Substitutions in a nanobody designed against a bacterial peroxiredoxin family protein

The target, a bacterial peroxiredoxin family protein: MSDRVSTPDNRVVVFLHSGEYDRVHQGLSIAAAATAAGRRVEVYLFWWALERFLLDRLDEPDFAGREDVADRFEARGMPTVRALLEHVRDSGLGTVAGCTGSLGALGSESKAGDSGIDVWLGWSAILQRTAGVADRFYL

The starting nanobody: DVQLQESGGGLVQAGGSLRLSCAASGSALDFDVLGWWRQAPGKEREFVARINRNGYTTLADSVKGRFTISIDSAENTLALQMNRLKPEDTAVYYCFAIDDGMYWGQGTQVTVSS

Backbone model:
Amino acid sequence: MSDRVSTPDNRVVVFLHSGEYDRVHQGLSIAAAATAAGRRVEVYLFWWALERFLLDRLDEPDFAGREDVADRFEARGMPTVRALLEHVRDSGLGTVAGCTGSLGALGSESKAGDSGIDVWLGWSAILQRTAGVADRFYL
Amino acid sequence: DVQLQESGGGLVQAGGSLRLSCAASGSALDFDVLGWWRQAPGKEREFVARINRNGYTTLADSVKGRFTISIDSAENTLALQMNRLKPEDTAVYYCFAIDDGMYWGQGTQVTVSS
Repeated sequence: MSDRVSTPDNRVVVFLHSGEYDRVHQGLSIAAAATAAGRRVEVYLFWWALERFLLDRLDEPDFAGREDVADRFEARGMPTVRALLEHVRDSGLGTVAGCTGSLGALGSESKAGDSGIDVWLGWSAILQRTAGVADRFYL
Repeated sequence: DVQLQESGGGLVQAGGSLRLSCAASGSALDFDVLGWWRQAPGKEREFVARINRNGYTTLADSVKGRFTISIDSAENTLALQMNRLKPEDTAVYYCFAIDDGMYWGQGTQVTVSS
């Protein structure tokens, strides 16, 4: 625990596994709200959430056969996943990490450098970085 | 144990340019994200710019087109080139770095006169 003296104790950690737009949107909504409150946020991308980022599918609100929801989302001008991510980055408090195990499983190493992901980590490093964080969200 | 030190601040007339630099004592600039915040008197701290390990940059809307963030590999420093400065850019500018911790410097004053 002594190794975290330089890290703000009130940070928020969001683990995104699901590639579904509503889940990624919810995770980034939490992240954006945390940064707006002045809190450091770490977003960790795994599997299908990671794949959505690597394929740059951040403006495709594909609500699983709910075209009525997708239409209302657009009509009301709700922020997209991309807009939320932009807010997180513009705060200066947010980082986005990708899981190396997920990257390897997806076979997507060639896309890693162009994705805007800040750091690539295995679970051992992720566990070490997130030890003791109270506000942790899994989506 | 990491200490960040800013340099390059000063007084400049509106329309002028300044280049800020940031160095880490005792280590290379080997961080996930490097960037700049600023704080004007009586205002909350404001994000200016960041750059990640792959060179992906993000700038605040208020400085896009005027400021450029970069890493000088030869000097191992983070730089902020500030062009077409406005009185509204007057602030203390802070370098920050993020890896498994978050670090910031003590700041350098930039004053832009009318």

The site combined helical, strand and loop residues, with the target's Arg40, Arg89, Asp118 and Arg129 prominent among its charges. The binder's CDR1 reached Asp118, Val119 and Arg129, CDR2 lay against Arg89 and the Gly116 to Asp118 loop, and CDR3 met Arg40, Leu93 and Thr95. Framework residues Trp37 and Phe47 covered the target's Gly92. Numbering runs sequentially along each chain, without an antibody scheme. All structures and effects here are model predictions, with no experimental test behind them.

The first variant changed the binder's asparagine 54 to isoleucine and threonine 58 to tyrosine, and the predicted effect was negative. In CDR2, Asn54 had only grazed the target's Ala112, Gly113 and Ile117, while Thr58 rested on Arg89. The variant could not be placed reliably, so crowding by tyrosine was only a guess.

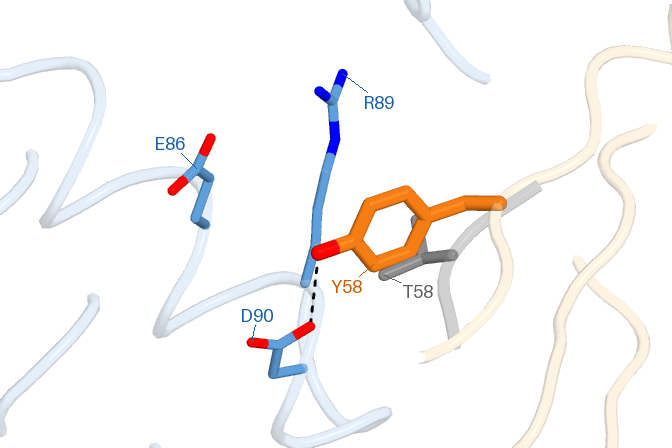
Threonine 58 to tyrosine near the target's Glu86, Arg89 and Asp90, with the old side chain gray, the new one orange and target residues blue. The close-ups each come from a single predicted structure, whose polar contacts are dashed; the text follows the consensus of the predictions, so the two can differ.

Changing threonine 58 to serine and methionine 102 to glutamate was computed to be favorable, and both were kept. Ser58 still touched the target's Arg89. In CDR3, Met102 had lain against Arg40 and Leu93; glutamate gave up Leu93 but formed a salt bridge with Arg40. The binder's Asp1 and Lys64 also paired with the target's Arg4 and Asp90, though its Asp61 came close to that same aspartate. Better charge matching was a plausible explanation, but the substitutions were not separated.

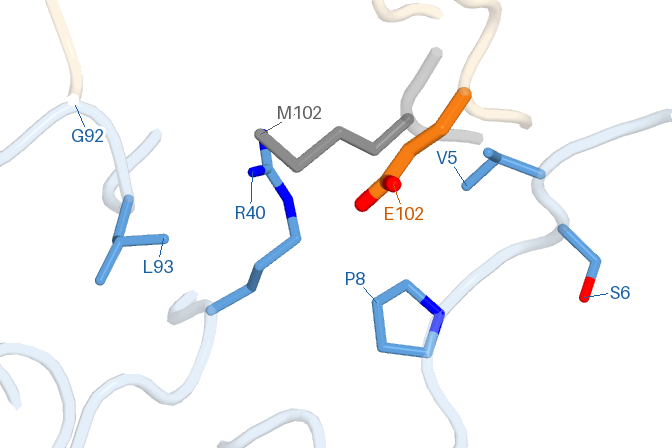
Methionine 102 to glutamate, with the target's Val5, Arg40 and Leu93.

On that new background, asparagine 52 to serine was expected to hurt. This CDR2 asparagine had hydrogen bonded to the target's Asp118, whereas the shorter serine bonded to that residue's backbone. The binder's Val33 also lost touch with Asp118, suggesting that asparagine's reach seated this region better.

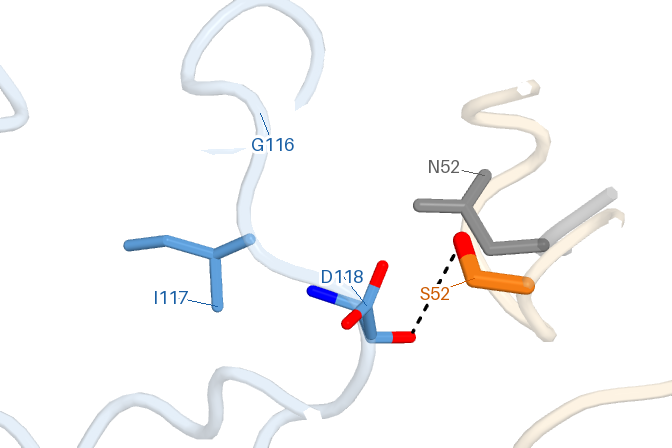
Asparagine 52 to serine beside the target's Gly116, Ile117 and Asp118.

The calculation strongly disfavored tyrosine 56 to glutamate. The CDR2 tyrosine had leaned on the target's Arg89 and Gly116 and hydrogen bonded to the arginine. Glutamate kept Gly116 and bonded to its backbone, but left Arg89 despite their opposite charges. The ring's broad surface was probably worth more here than a negative charge.

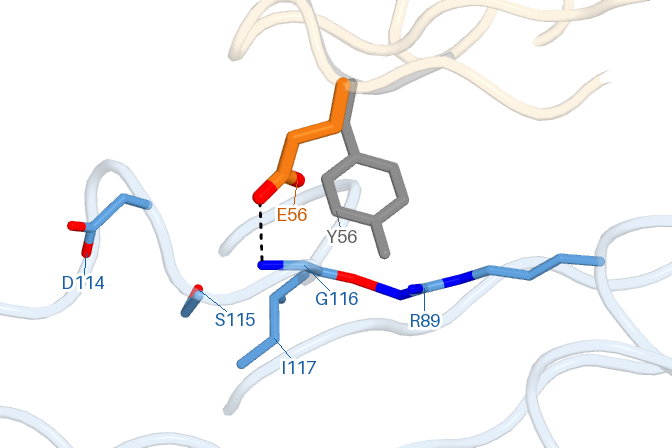
Tyrosine 56 to glutamate, with the target's Arg89 and Asp114 to Ile117.

For glutamate 102 to tryptophan, the predicted effect was negative. Tryptophan covered the target's Arg40 and Leu93, much as methionine had, but could not form the salt bridge. Added hydrophobic contact apparently did not repay the lost charge pair.

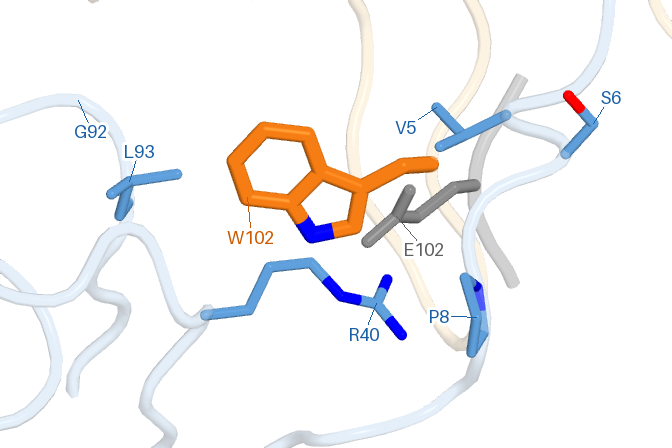
Glutamate 102 to tryptophan near the target's Arg40 and Leu93.

Glycine 101 to leucine with glutamate 102 to glutamine was computed to be unfavorable. Gly101 had made no stable contact, and leucine merely brushed the target's Arg4 and Arg40. Glutamine, shaped like glutamate but neutral, stayed against Arg40 without a salt bridge, and the binder's Asp1 and Lys64 lost theirs too. This fitted a need for charge at 102, although replacing a flexible glycine may also have mattered.

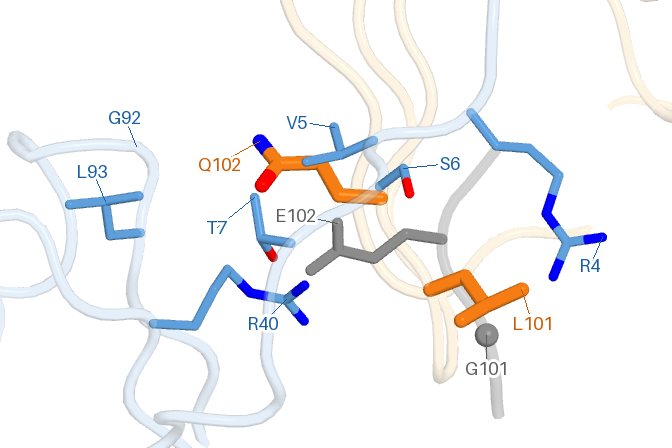
Glycine 101 to leucine and glutamate 102 to glutamine, with the target's Arg4 and Arg40.

The pairing of isoleucine 98 to leucine and glutamate 102 to alanine was expected to hurt. Leu98 sat more firmly on the target's Arg40 and Thr95 than isoleucine had, but alanine hardly reached Arg40, and the binder's Trp37 and Phe47 slipped off Leu93 and Ser91. The missing salt bridge was the likelier cause, leaving leucine's own effect unknown.

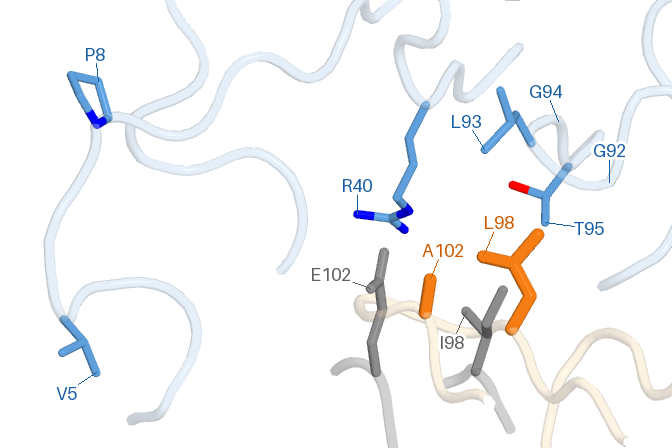
Isoleucine 98 to leucine and glutamate 102 to alanine, near the target's Arg40 and Thr95.

Glutamate 102 to valine had a large negative predicted effect. Valine touched the target's Arg40 without balancing its charge, and the binder shifted, with its Trp37 moving from Leu93 to Ser91. A short, branched side chain seemed less able to hold the pose than the long acidic one.

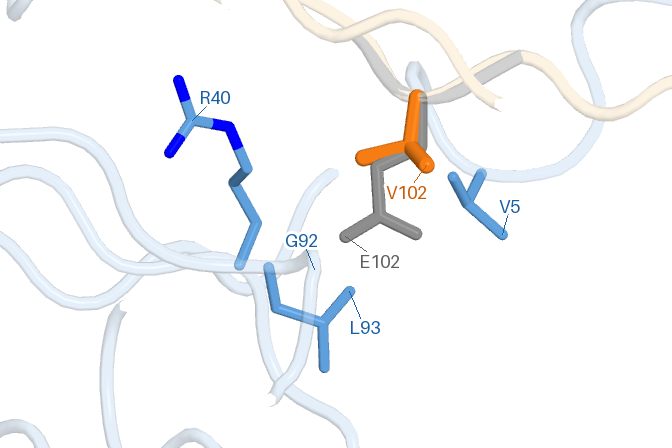
Glutamate 102 to valine near the target's Arg40 and Leu93, with the old binder laid onto the new pose.

Tyrosine 56 to phenylalanine together with tyrosine 103 to leucine was favored by the calculation, and this became the best design so far. Phe56 lost the hydrogen bond to the target's Arg89 but still lay against it and Gly116, and added Ser115. In CDR3, Tyr103 had by then no lasting contact, whereas leucine settled on Ser2 and Arg4. More of the target's N-terminus became engaged: the binder's Asp99 replaced Asp1 as the partner of Arg4, Trp104 made a backbone hydrogen bond with Asp3, and Gln106 met Met1. Neither substitution could be credited alone, but the hydroxyl at 56 appeared dispensable.

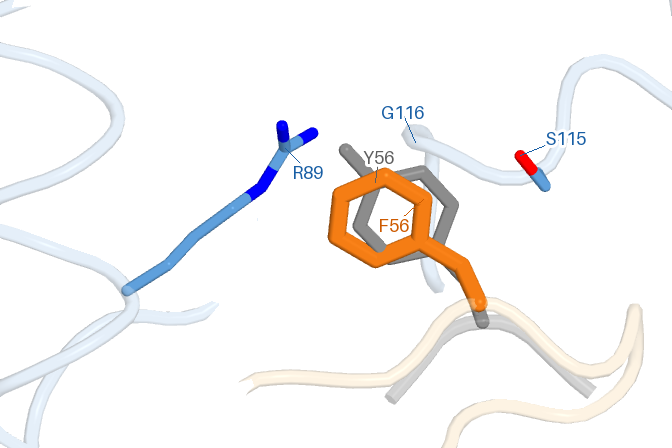
Tyrosine 56 to phenylalanine, with the target's Arg89, Ser115 and Gly116.

Aspartate 99 to glutamate was computed to be strongly unfavorable. Although the charge was unchanged, the salt bridge to the target's Arg4 vanished, and the new residue made only a backbone hydrogen bond to Arg129. Hydrogen bonds from the binder's Leu4, Trp104 and Gln106 to the target's N-terminus went too. One extra methylene apparently misplaced the carboxylate that helped hold this segment.

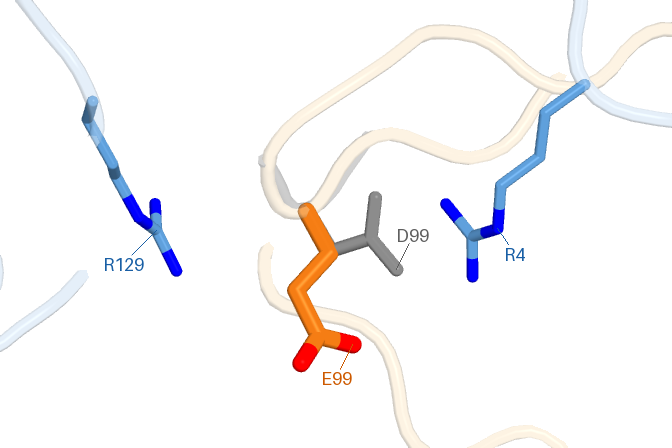
Aspartate 99 to glutamate, with the target's Arg4 and Arg129.

Aspartate 99 to histidine was expected to hurt considerably. Histidine likewise traded the bridge to the target's Arg4 for a backbone bond to Arg129, and the binder's Leu4 and Gln106 lost their bonds to Ser2 and Met1. Together, the two replacements suggested that both aspartate's charge and its short length mattered.

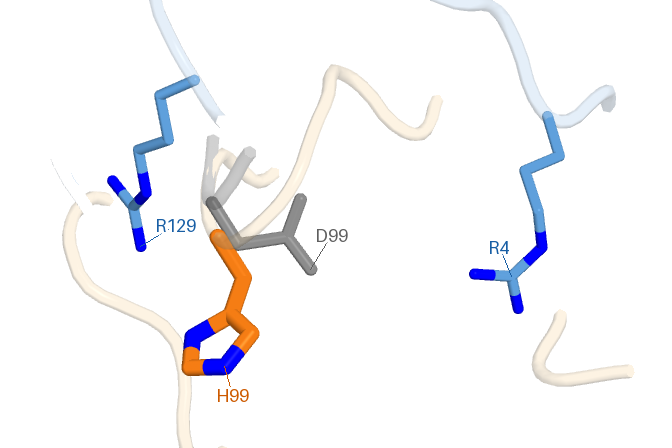
Aspartate 99 to histidine, with the target's Arg4 and Arg129.

With serine 58 to glycine, the predicted effect was positive, and glycine was carried forward. Serine had pressed on the target's Arg89, while glycine only skimmed Arg89 and Asp90. However, the backbone of the binder's Leu59 now hydrogen bonded to Asp90, and Arg53 bonded to the backbone of Asp118, though Arg50 lost its bond to Gly94. Removing the side chain probably let CDR2 settle more closely.

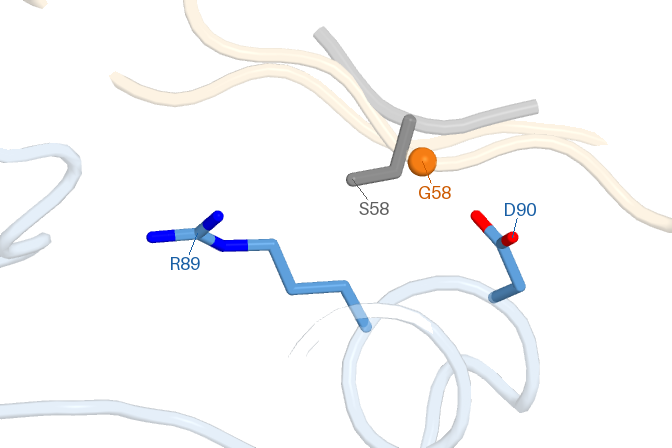
Serine 58 to glycine beside the target's Arg89 and Asp90.

Valine 33 to histidine plus isoleucine 98 to glutamate was heavily disfavored by the calculation. Val33 in CDR1 had rested on the target's Asp118, and Ile98 on Thr95. No dependable complex emerged, so contacts could not show whether either polar replacement, or both, was responsible.

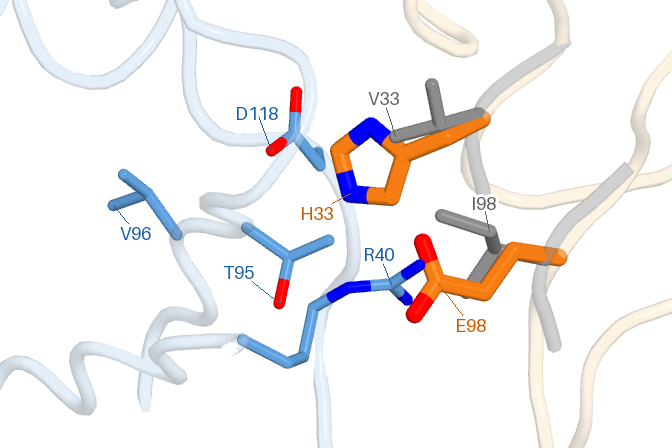
Valine 33 to histidine and isoleucine 98 to glutamate, laid onto the earlier pose near the target's Thr95 and Asp118.

Arginine 50 to lysine with arginine 53 to glutamine, both in CDR2, was computed to be unfavorable. Arg50 had sat near the like charge of the target's Arg89 but formed a salt bridge with Asp118. Lysine bonded instead to the backbones of Arg89 and Gly94, and Gln53 dropped the bond Arg53 had made to Asp118. Both substitutions thus loosened contact with that aspartate, which may explain the result.

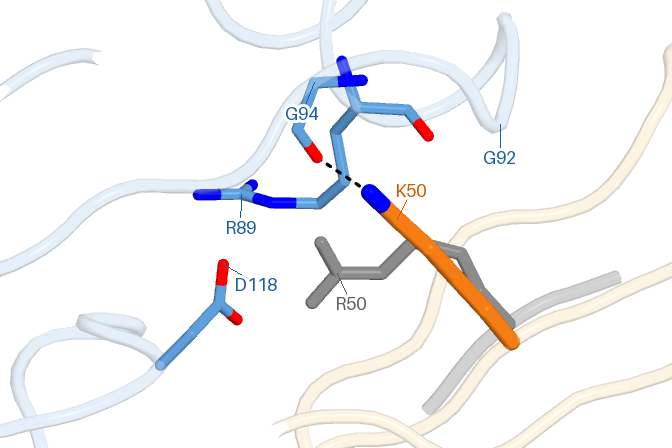
Arginine 50 to lysine, with the target's Arg89, Gly94 and Asp118.

For phenylalanine 56 to leucine and glutamate 102 to arginine, the predicted effect was sharply negative. Phe56 had been covering the target's Asp114 to Gly116, while Glu102 bridged to Arg40 and made a backbone hydrogen bond with Val5. The variant had no trustworthy pose. Repulsion between Arg102 and Arg40 was a reasonable inference, but losing the ring could have contributed.

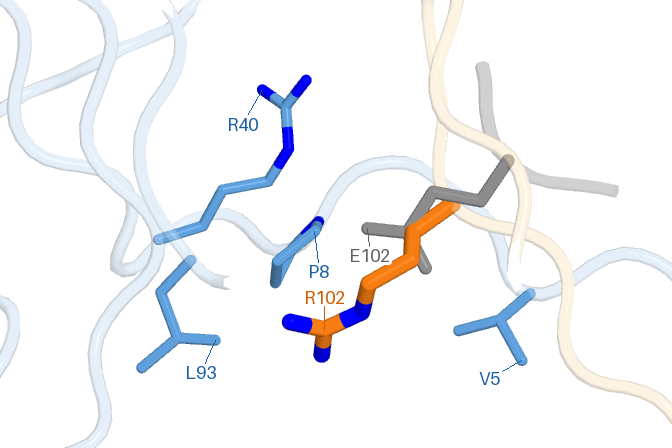
Glutamate 102 to arginine, with the target's Val5, Pro8, Arg40 and Leu93.

The calculation disfavored arginine 50 to lysine combined with glycine 58 to serine. Lysine again bonded to the backbone of the target's Gly94 and lacked the Asp118 salt bridge, while serine returned to Arg89. The binder's Asn52 and Arg53 lost bonds to the backbones of Gly116 and Asp118. Since serine had already fared worse than glycine, lysine could not be blamed alone.

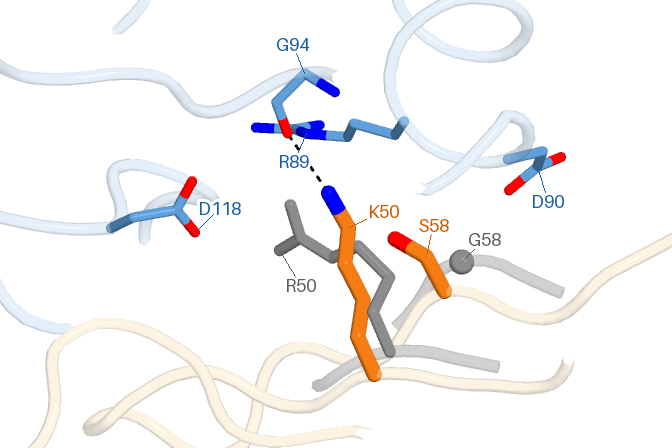
Arginine 50 to lysine and glycine 58 to serine, near the target's Arg89, Asp90 and Asp118.

Leucine 34 to valine alongside arginine 50 to lysine was expected to hurt. Neither residue at CDR1 position 34 held a steady target contact. Lysine once more bonded to the target's Gly94 and missed Asp118, and the binder's Arg53 let go of Asp118 too. The recurring pattern suggested that arginine's longer reach mattered, although an internal effect of Val34 could not be excluded.

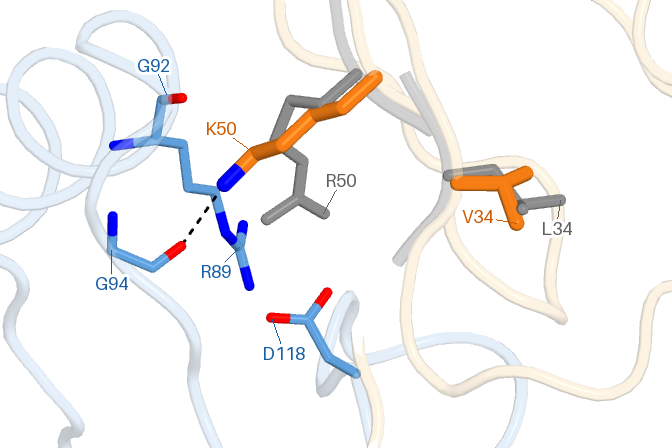
Arginine 50 to lysine and leucine 34 to valine, with the target's Arg89, Gly94 and Asp118.

The best design overall carried tyrosine 56 to phenylalanine, threonine 58 to glycine, methionine 102 to glutamate and tyrosine 103 to leucine. It was computed to be far more favorable than the start, with a confidently predicted interface.

Its sequence: DVQLQESGGGLVQAGGSLRLSCAASGSALDFDVLGWWRQAPGKEREFVARINRNGFTGLADSVKGRFTISIDSAENTLALQMNRLKPEDTAVYYCFAIDDGELWGQGTQVTVSS

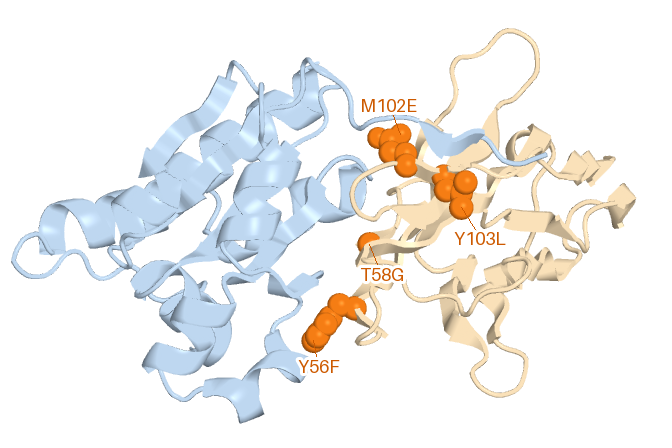
The final complex, with the target pale blue, the binder pale orange and side chains differing from the start as orange spheres.

Against this target, the predictions favored precisely placed charges on the binder: glutamate at 102 for the target's Arg40, aspartate at 99 for Arg4 and, on evidence from paired substitutions, arginine at 50 for Asp118. They also favored asparagine at 52 beside Asp118, an aromatic ring at 56 on the Asp114 to Gly116 stretch, and glycine at 58 facing Arg89 and Asp90. Leucine at 103 accompanied closer engagement of the target's N-terminus, though it was never tried alone. The calculations argued against neutral or positive residues at 102, a longer acid or histidine at 99, glutamate at 56, and polar replacements at 33 and 98 together. Even conservative swaps were disfavored when they lost a salt bridge.